Antibody Fv design against a Coriobacteriia oxidoreductase

A loop phenylalanine is the most distinctive residue of this site, lying beside strands rich in hydrophobic side chains. The target is an oxidoreductase from Coriobacteriia, possibly one domain of it, and the binder is an antibody Fv. Every structure and every effect on binding described here was computed, and none was measured.

Target sequence: MADQKYALLVDYTYFSGNHAAEIACKEELGLPLDQFGIKEVEVGPFRKAEGSDGDAWEWFYIPCPTSIFSEHWGTGGDKAGQRPLAVQVEESASMYYGTLEEMQAKMAEFDRPMVLFQL

Starting Fv: VH: EVQLVQSGAEVKKPGDSLKISCKGSGYTFTDYFIGWVRQKPGKGLEWMGIIFIGYNMIRYSPSSLGQVSISVDKSISTAYLQWSSLKASDTAMYYCARLPAMNEEIGSPNHYDYWGQGTLVTVSS VL: QSVLTQPPSVSAAPGQKVTISCSGSNSNIRSNYVSWYQQLPETAPKLLIYEDNERPSGIPDRFSGSKSGTSATLGITGLQTGDEADYYCGTFIIRKLEFVFGTGTKVTVL

The two are predicted to dock like this:
């Protein structure tokens, strides 16, 4: 129980950059305007090979947990094991929270591009 | 001079834990990502995962997911590969290598430009 | 397709040319840059070619890379005994944030 590890699992291809997860986490924790529990970060741009279809560059908006998020939802946090509001608002099956084992199993279940954040 | 210096060779038994390291020097550590690459005896290179250091994100290969942990300590410019319980099948040479992070001056993470010298891990009963 | 297939081995006499193919798919090689690595016996791999056909400083121009559709090719001209090594193609698949290596090719100098 006290040594339980937790993770945030993100399918980053479905995020639009609307900042809903950032705002939800700020509201849940009562954070000031300049602090974030989750920060949506533009990852990229990545240059595609010559002759690729569409734009020459690709990038993703990825909701990244900060140390503030990890303090609350990580091992020993006051919200450990409780579903974050940010995960609830991203119910397009793009963000998951749980134990490290559960999130690793979830990631293995999908044939989708996902990143794992160990909290 | 850019260097990736890995920790020394390890001889372990099945069930042992292990943490090996890869220290970068001669460059701005957070301007690059670190990948881990495994090479089993007599076999080819196998990508294990990438840590996107500036984003604190990790991408694992299917064979590595749940089997190892990748981490970084930015304060000492060091990446780690860690097992909680080694198996005989983990016997391999382990390389770290860096990829350029996404910016116009450095390039894109399309290739490994510098490699560590490798850490030989031998797991035998 | 997440597999990059290379011939297991090629061989030629000193001074000759060898080519090494790397076969992939639309989702890896066609859309993403290819890189090539040389691994001399008992050493770490070394970058040989990046961005399909670019040579890093210090790599002689007898090493060349090319790409057509879903296949990439490494060419080595003026083959030398010091070129006897394993060669790997690789690509970073942007969409997946994953790297994949080819199956590897052993070059033997006869």
């Amino acid at each position: 129980m006290a040594d339980q590890k937790y993770a945030l699992l993100v399918d980053y291809t479905y995020f639009s950059g609307n900042h809903a997860a950032e705002i939800a986490c700020k509201e849940e924790l009562g954070l000031p305007l300049d602090q974030f529990g989750i920060k949506e970060v533009e990852v990229g741009p990545f240059r595609k090979a010559e002759g690729s279809d569409g734009d020459a560059w690709e990038w993703f908006y990825i909701p990244c947990p900060t140390s503030i998020f990890s303090e609350h939802w990580g091992t020993g946090g006051d919200k450990a094991g409780q579903r974050p509001l940010a995960v609830q608002v991203e119910e397009s099956a793009s963000m998951y929270y749980g134990t490290l084992e559960e999130m690793q199993a979830k990631m293995a279940e999908f044939d989708r591009p996902m990143v794992l954040f160990q909290l | 001079e850019v260097q990736l210096v890995q920790s020394g060779a390890e001889v372990k038994k099945p069930g042992d834990s292990l943490k090996i390291s890869c220290k970068g020097s001669g460059y701005t550590f957070t301007d690059y990502f670190i990948g881990w690459v495994r090479q089993k005896p007599g076999k080819g290179l196998e990508w294990m995962g990438i840590i996107f250091i500036g984003y604190n994100m990790i991408r694992y290969s299917p064979s590595s997911l749940g089997q190892v942990s990748i981490s970084v300590d930015k304060s000492i410019s060091t990446a780690y590969l860690q097992w909680s319980s080694l198996k005989a099948s983990d016997t391999a040479m382990y390389y770290c290598a860096r990829l350029p992070a996404m910016n116009e001056e450095i390039g894109s993470p399309n290739h490994y430009d510098y490699w560590g010298q490798g850490t030989l891990v031998t797991v035998s009963s | 397709q997440s597999v990059l297939t290379q011939p297991p081995s090629v061989s030629a006499a000193p001074g000759q040319k060898v080519t090494i193919s790397c076969s992939g798919s639309n989702s890896n090689i066609r859309s993403n840059y290819v890189s090539w690595y040389q691994q001399l016996p008992e050493t770490a791999p070394k970058l040989l070619i990046y961005e399909d056909n670019e040579r890093p400083s210090g790599i002689p121009d007898r090493f060349s890379g090319s790409k057509s559709g879903t296949s990439a090719t490494l060419g080595i001209t003026g083959l030398q005994t010091g070129d006897e090594a394993d060669y790997y193609c690789g690509t970073f698949i942007i969409r997946k944030l994953e790297f994949v290596f080819g199956t590897g090719t052993k070059v033997t100098v006869l």

Binder residues carry the prefix H: or L: for the heavy or light chain, numbered sequentially along each, while target residues have no prefix. In the starting model, both CDR3 loops surrounded that phenylalanine, F46. CDR-H2 lay across V41, V43, I62 and the strand from M114 to F117, and CDR-L1 met the loop from R47 to S52. Each candidate was compared with the parent sequence, meaning the best design up to that point.

1. The first candidate combined M to R at position H:57 with R to K at position L:95, and was a far poorer predicted binder. It could not be placed reliably on the target. H:M57 had rested among V43, I62, V115 and F117, a hydrophobic patch likely to resist a charge. L:R95 had formed a salt bridge with E58 and a backbone hydrogen bond to Y12, and lysine keeps the charge but changes its reach. Either mutation could have been responsible.

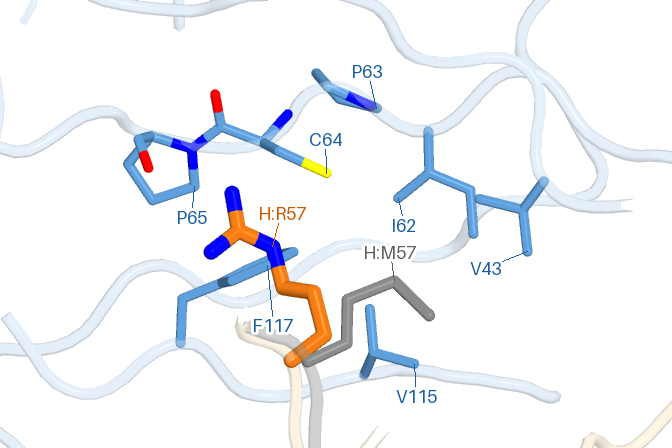
M to R at position H:57, overlaid on the parent pose near V43, I62, V115 and F117, with the old side chain gray, the new one orange and target residues blue. In every panel, a dashed line is a polar contact in that particular model; the discussion ignores those that don't recur across predictions.

2. R to T at position H:59, together with S to L at position L:31, was predicted to impair binding. Threonine lost the arginine's hydrogen bond to the M114 backbone, and the neighboring backbone bond between H:I58 and L116 also disappeared. L:L31 kept a bond to S52 but lost the one to A49. New contacts, including a salt bridge from L:K96 to D111, apparently did not make up for the looser hold on the strand.

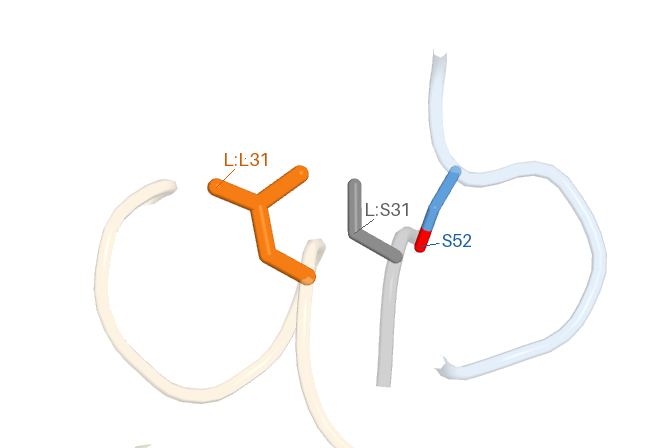
S to L at position L:31, beside S52.

3. With Y to G at position H:55 and R to I at position L:95, the candidate scored far below the parent sequence. No dependable binding mode emerged. Glycine removed the ring that had covered V41 and V43, while isoleucine could not pair with E58, so two separate parts of the interface were probably weakened at once.

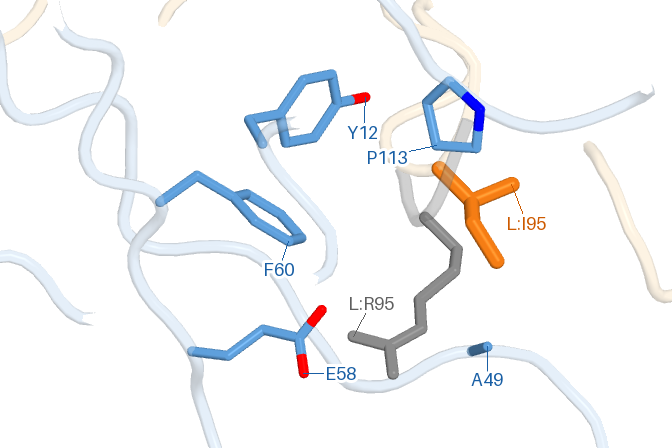
R to I at position L:95, with Y12, E58 and F60.

4. R to I at position L:95 recurred, now with K to L at position L:96, and ranked much lower. The model again failed to settle on a pose. L:K96 had only grazed Y12, which points toward the arginine as the costlier loss. Every candidate lacking L:R95 had fared similarly, although each carried a second mutation.

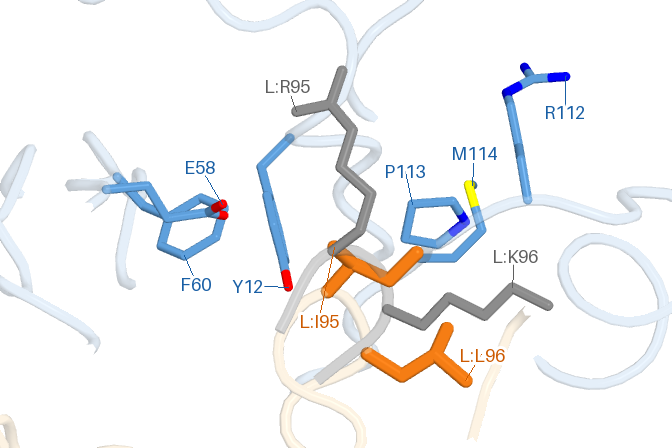
R to I at position L:95 and K to L at position L:96, near Y12, E58 and P113.

5. Y to W at position H:55 plus I to V at position L:94 gave a poorer predicted binder. Tryptophan kept V43 but exchanged V41 for F46. Valine, one carbon shorter than isoleucine, retained F46, E58 and F60 but no longer reached K48. Both mutations preserved the general chemistry, suggesting that shape mattered at one or both positions.

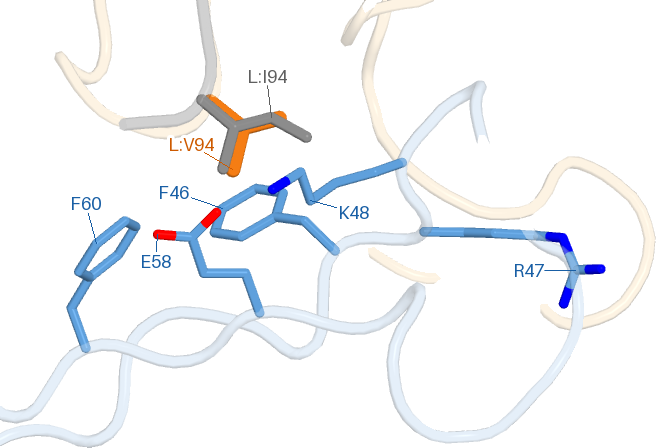
I to V at position L:94, among F46, K48, E58 and F60.

6. Pairing I to L at position L:94 with L to S at position L:97 was predicted to impair binding severely. The resulting complex was too uncertain to interpret. Both original side chains had leaned against F46 and F60, and L:L97 had also met Y12. A small polar serine would leave those rings poorly covered, though the altered branching at L:94 may have contributed.

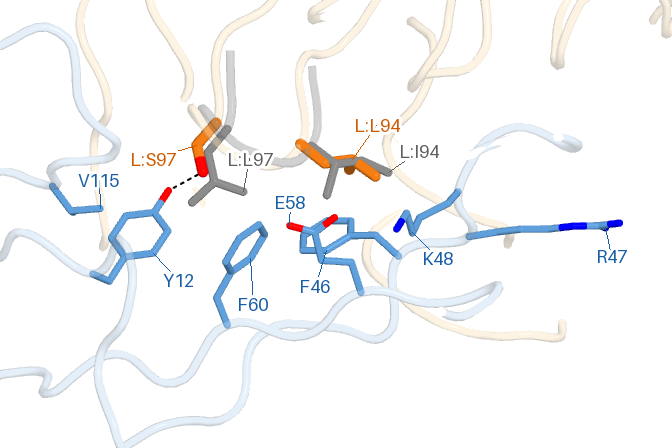
I to L at position L:94 and L to S at position L:97, near Y12, F46 and F60.

7. S to G at position H:108 and N to D at position H:110 left predicted binding about unchanged, and the parent sequence was retained. The original residues had only brushed F46 or R47, and neither replacement made a lasting contact. The aspartate formed no salt bridge with R47, and L:F92 lost contact with F46 at no evident cost.

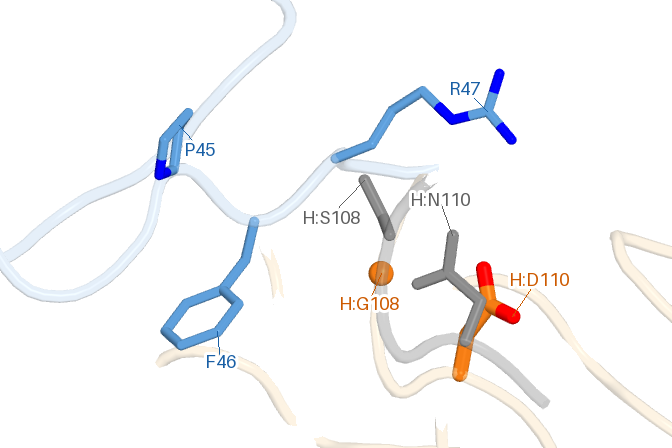
S to G at position H:108 and N to D at position H:110, beside P45, F46 and R47.

8. G to P at position H:107, with L to F at position L:97, was predicted to improve binding and became the parent sequence. Phenylalanine kept the leucine's contacts with F46 and F60 and extended to V43, I62 and V115, plausibly filling the hydrophobic surface more completely. Proline only skimmed R47, but may have stiffened CDR-H3. The heavy chain also gained contacts with Q118 and a hydrogen bond from H:R59 to the R112 backbone.

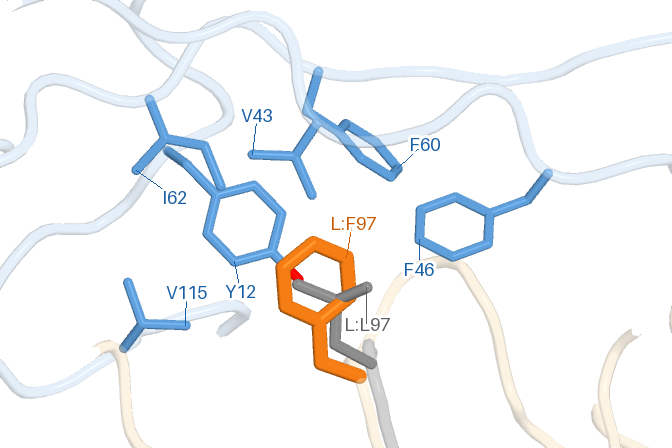
L to F at position L:97, among V43, F46, F60, I62 and V115.

9. A candidate carrying F to Y at position H:52 and Y to F at position L:33 scored above the parent sequence, and both mutations were carried forward. Either ring at H:52 made only light contact with V43. At L:33, a hydrogen bond to R47 gave way to nonpolar contact, while K48 and A49 stayed covered. The hydroxyl there thus seemed dispensable, but these small differences did not explain the gain.

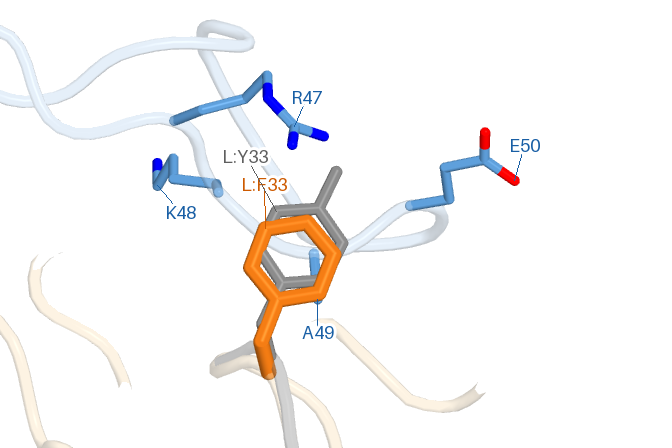
Y to F at position L:33, along R47, K48 and A49.

10. R to F at position H:59 and K to R at position L:96 together ranked lower. L:R96 preserved the salt bridge with D111 and added a backbone bond to Y12. H:F59 found Y12 and V115 but gave up the arginine's contact with M107 and its bonds to the R112 and M114 backbones. As with threonine at this position, the bond between H:I58 and L116 vanished, suggesting that the arginine helped hold CDR-H2 against the strand.

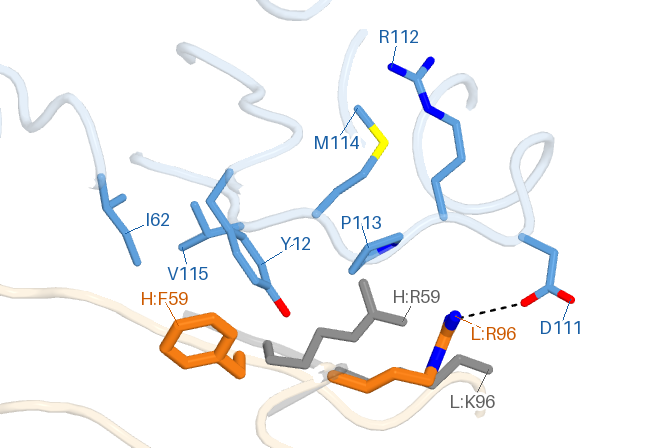
R to F at position H:59 and K to R at position L:96, near Y12, D111, R112, M114 and V115.

11. M to G at position H:102, alongside S to M at position L:31, yielded a better predicted binder, which became the parent sequence. Both positions actually lost contact: glycine gave up the methionine's packing against G44 and F46, and L:M31 lacked the backbone bond to A49. However, H:P107 now settled against P45, R47 and W57. Removing the bulky side chain may have let CDR-H3 seat more closely, though neither mutation was tried alone.

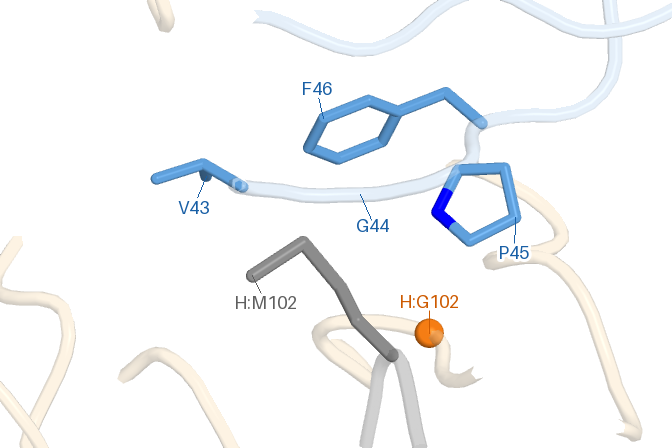
M to G at position H:102, beside G44, P45 and F46.

12. The combination of Y to L at position H:52 and I to Y at position L:94 ranked far lower. H:Y52 had by then been in firm contact with V43, which leucine did not maintain. L:Y94 added hydrogen bonds to Y12 and E58 but lost K48, while L:R95 sat close to the like charge of K48 and H:P107 left R47. The larger ring may have disturbed the surrounding fit.

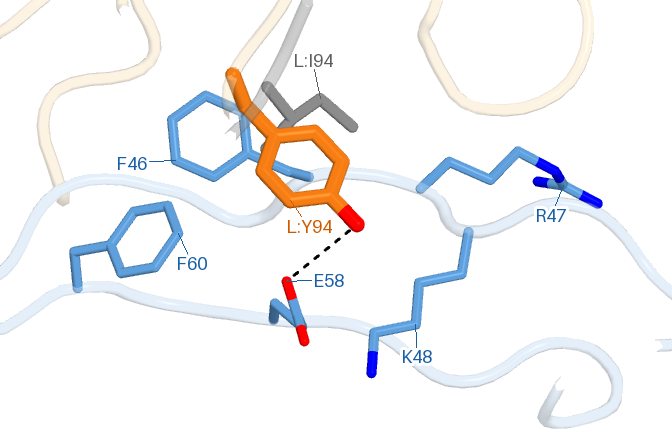
I to Y at position L:94, among F46, K48, E58 and F60.

13. F to Y at position H:33 with P to S at position H:107 was predicted to weaken binding. The pose shifted, with H:33 leaving F46 and H:107 leaving P45, R47 and W57, and both ended up only faintly touching the region around V43. H:E105 also approached the like-charged E42. A more flexible loop or the added hydroxyl could have caused the movement.

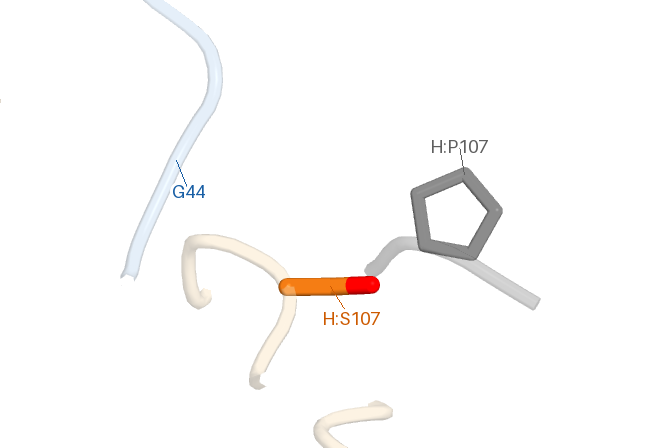
P to S at position H:107, with the parent binder overlaid on the new pose near G44.

14. N to S at position H:56 and N to L at position H:110 scored below the parent sequence. H:56 was peripheral with either side chain. Leucine still met F46 but could not reproduce the asparagine's hydrogen bond to the R47 backbone, and contacts from H:Y60, H:I70 and L:F92 were also lost. That bond had been absent from the parent of candidate 7, which may explain why replacing H:N110 was tolerated then.

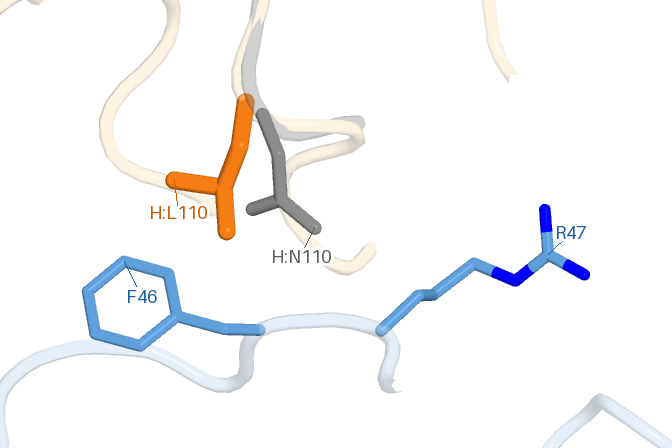
N to L at position H:110, beside F46 and R47.

Candidate 11 was the best design overall, ranking far above the start with a confidently modelled interface. It differed from the start by H:Y52, H:G102, H:P107, L:M31, L:F33 and L:F97.

Final Fv: VH: EVQLVQSGAEVKKPGDSLKISCKGSGYTFTDYFIGWVRQKPGKGLEWMGIIYIGYNMIRYSPSSLGQVSISVDKSISTAYLQWSSLKASDTAMYYCARLPAGNEEIPSPNHYDYWGQGTLVTVSS VL: QSVLTQPPSVSAAPGQKVTISCSGSNSNIRMNFVSWYQQLPETAPKLLIYEDNERPSGIPDRFSGSKSGTSATLGITGLQTGDEADYYCGTFIIRKFEFVFGTGTKVTVL

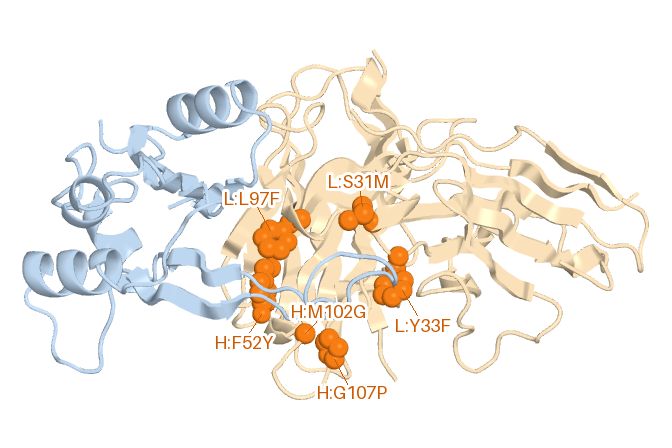
The whole final complex, with the target pale blue, the binder pale orange and side chains that differ from the start as orange spheres.

The predictions favored enclosing F46 and its hydrophobic neighbors, with phenylalanine at H:33, L:92 and L:97, isoleucine at L:94, methionine at H:57 and tyrosine at H:52 and H:55. Along P45 to A49, they favored proline at H:107 with glycine at H:102, backbone-directed hydrogen bonds from H:S108 and H:N110, and a plain ring at L:33. Arginine at H:59 and the backbone of H:I58 secured the stretch from R112 to L116. Arginine was also favored at L:95, and salt bridges joined L:K96 to D111 and L:E51 to R47.

Because mutations came in pairs, these preferences remain inferences. The predictions argued against putting charge into the hydrophobic patch, shrinking H:55 or L:97, reshaping L:94, and trading hydrogen bonds to the target backbone for nonpolar bulk at H:59 or H:110.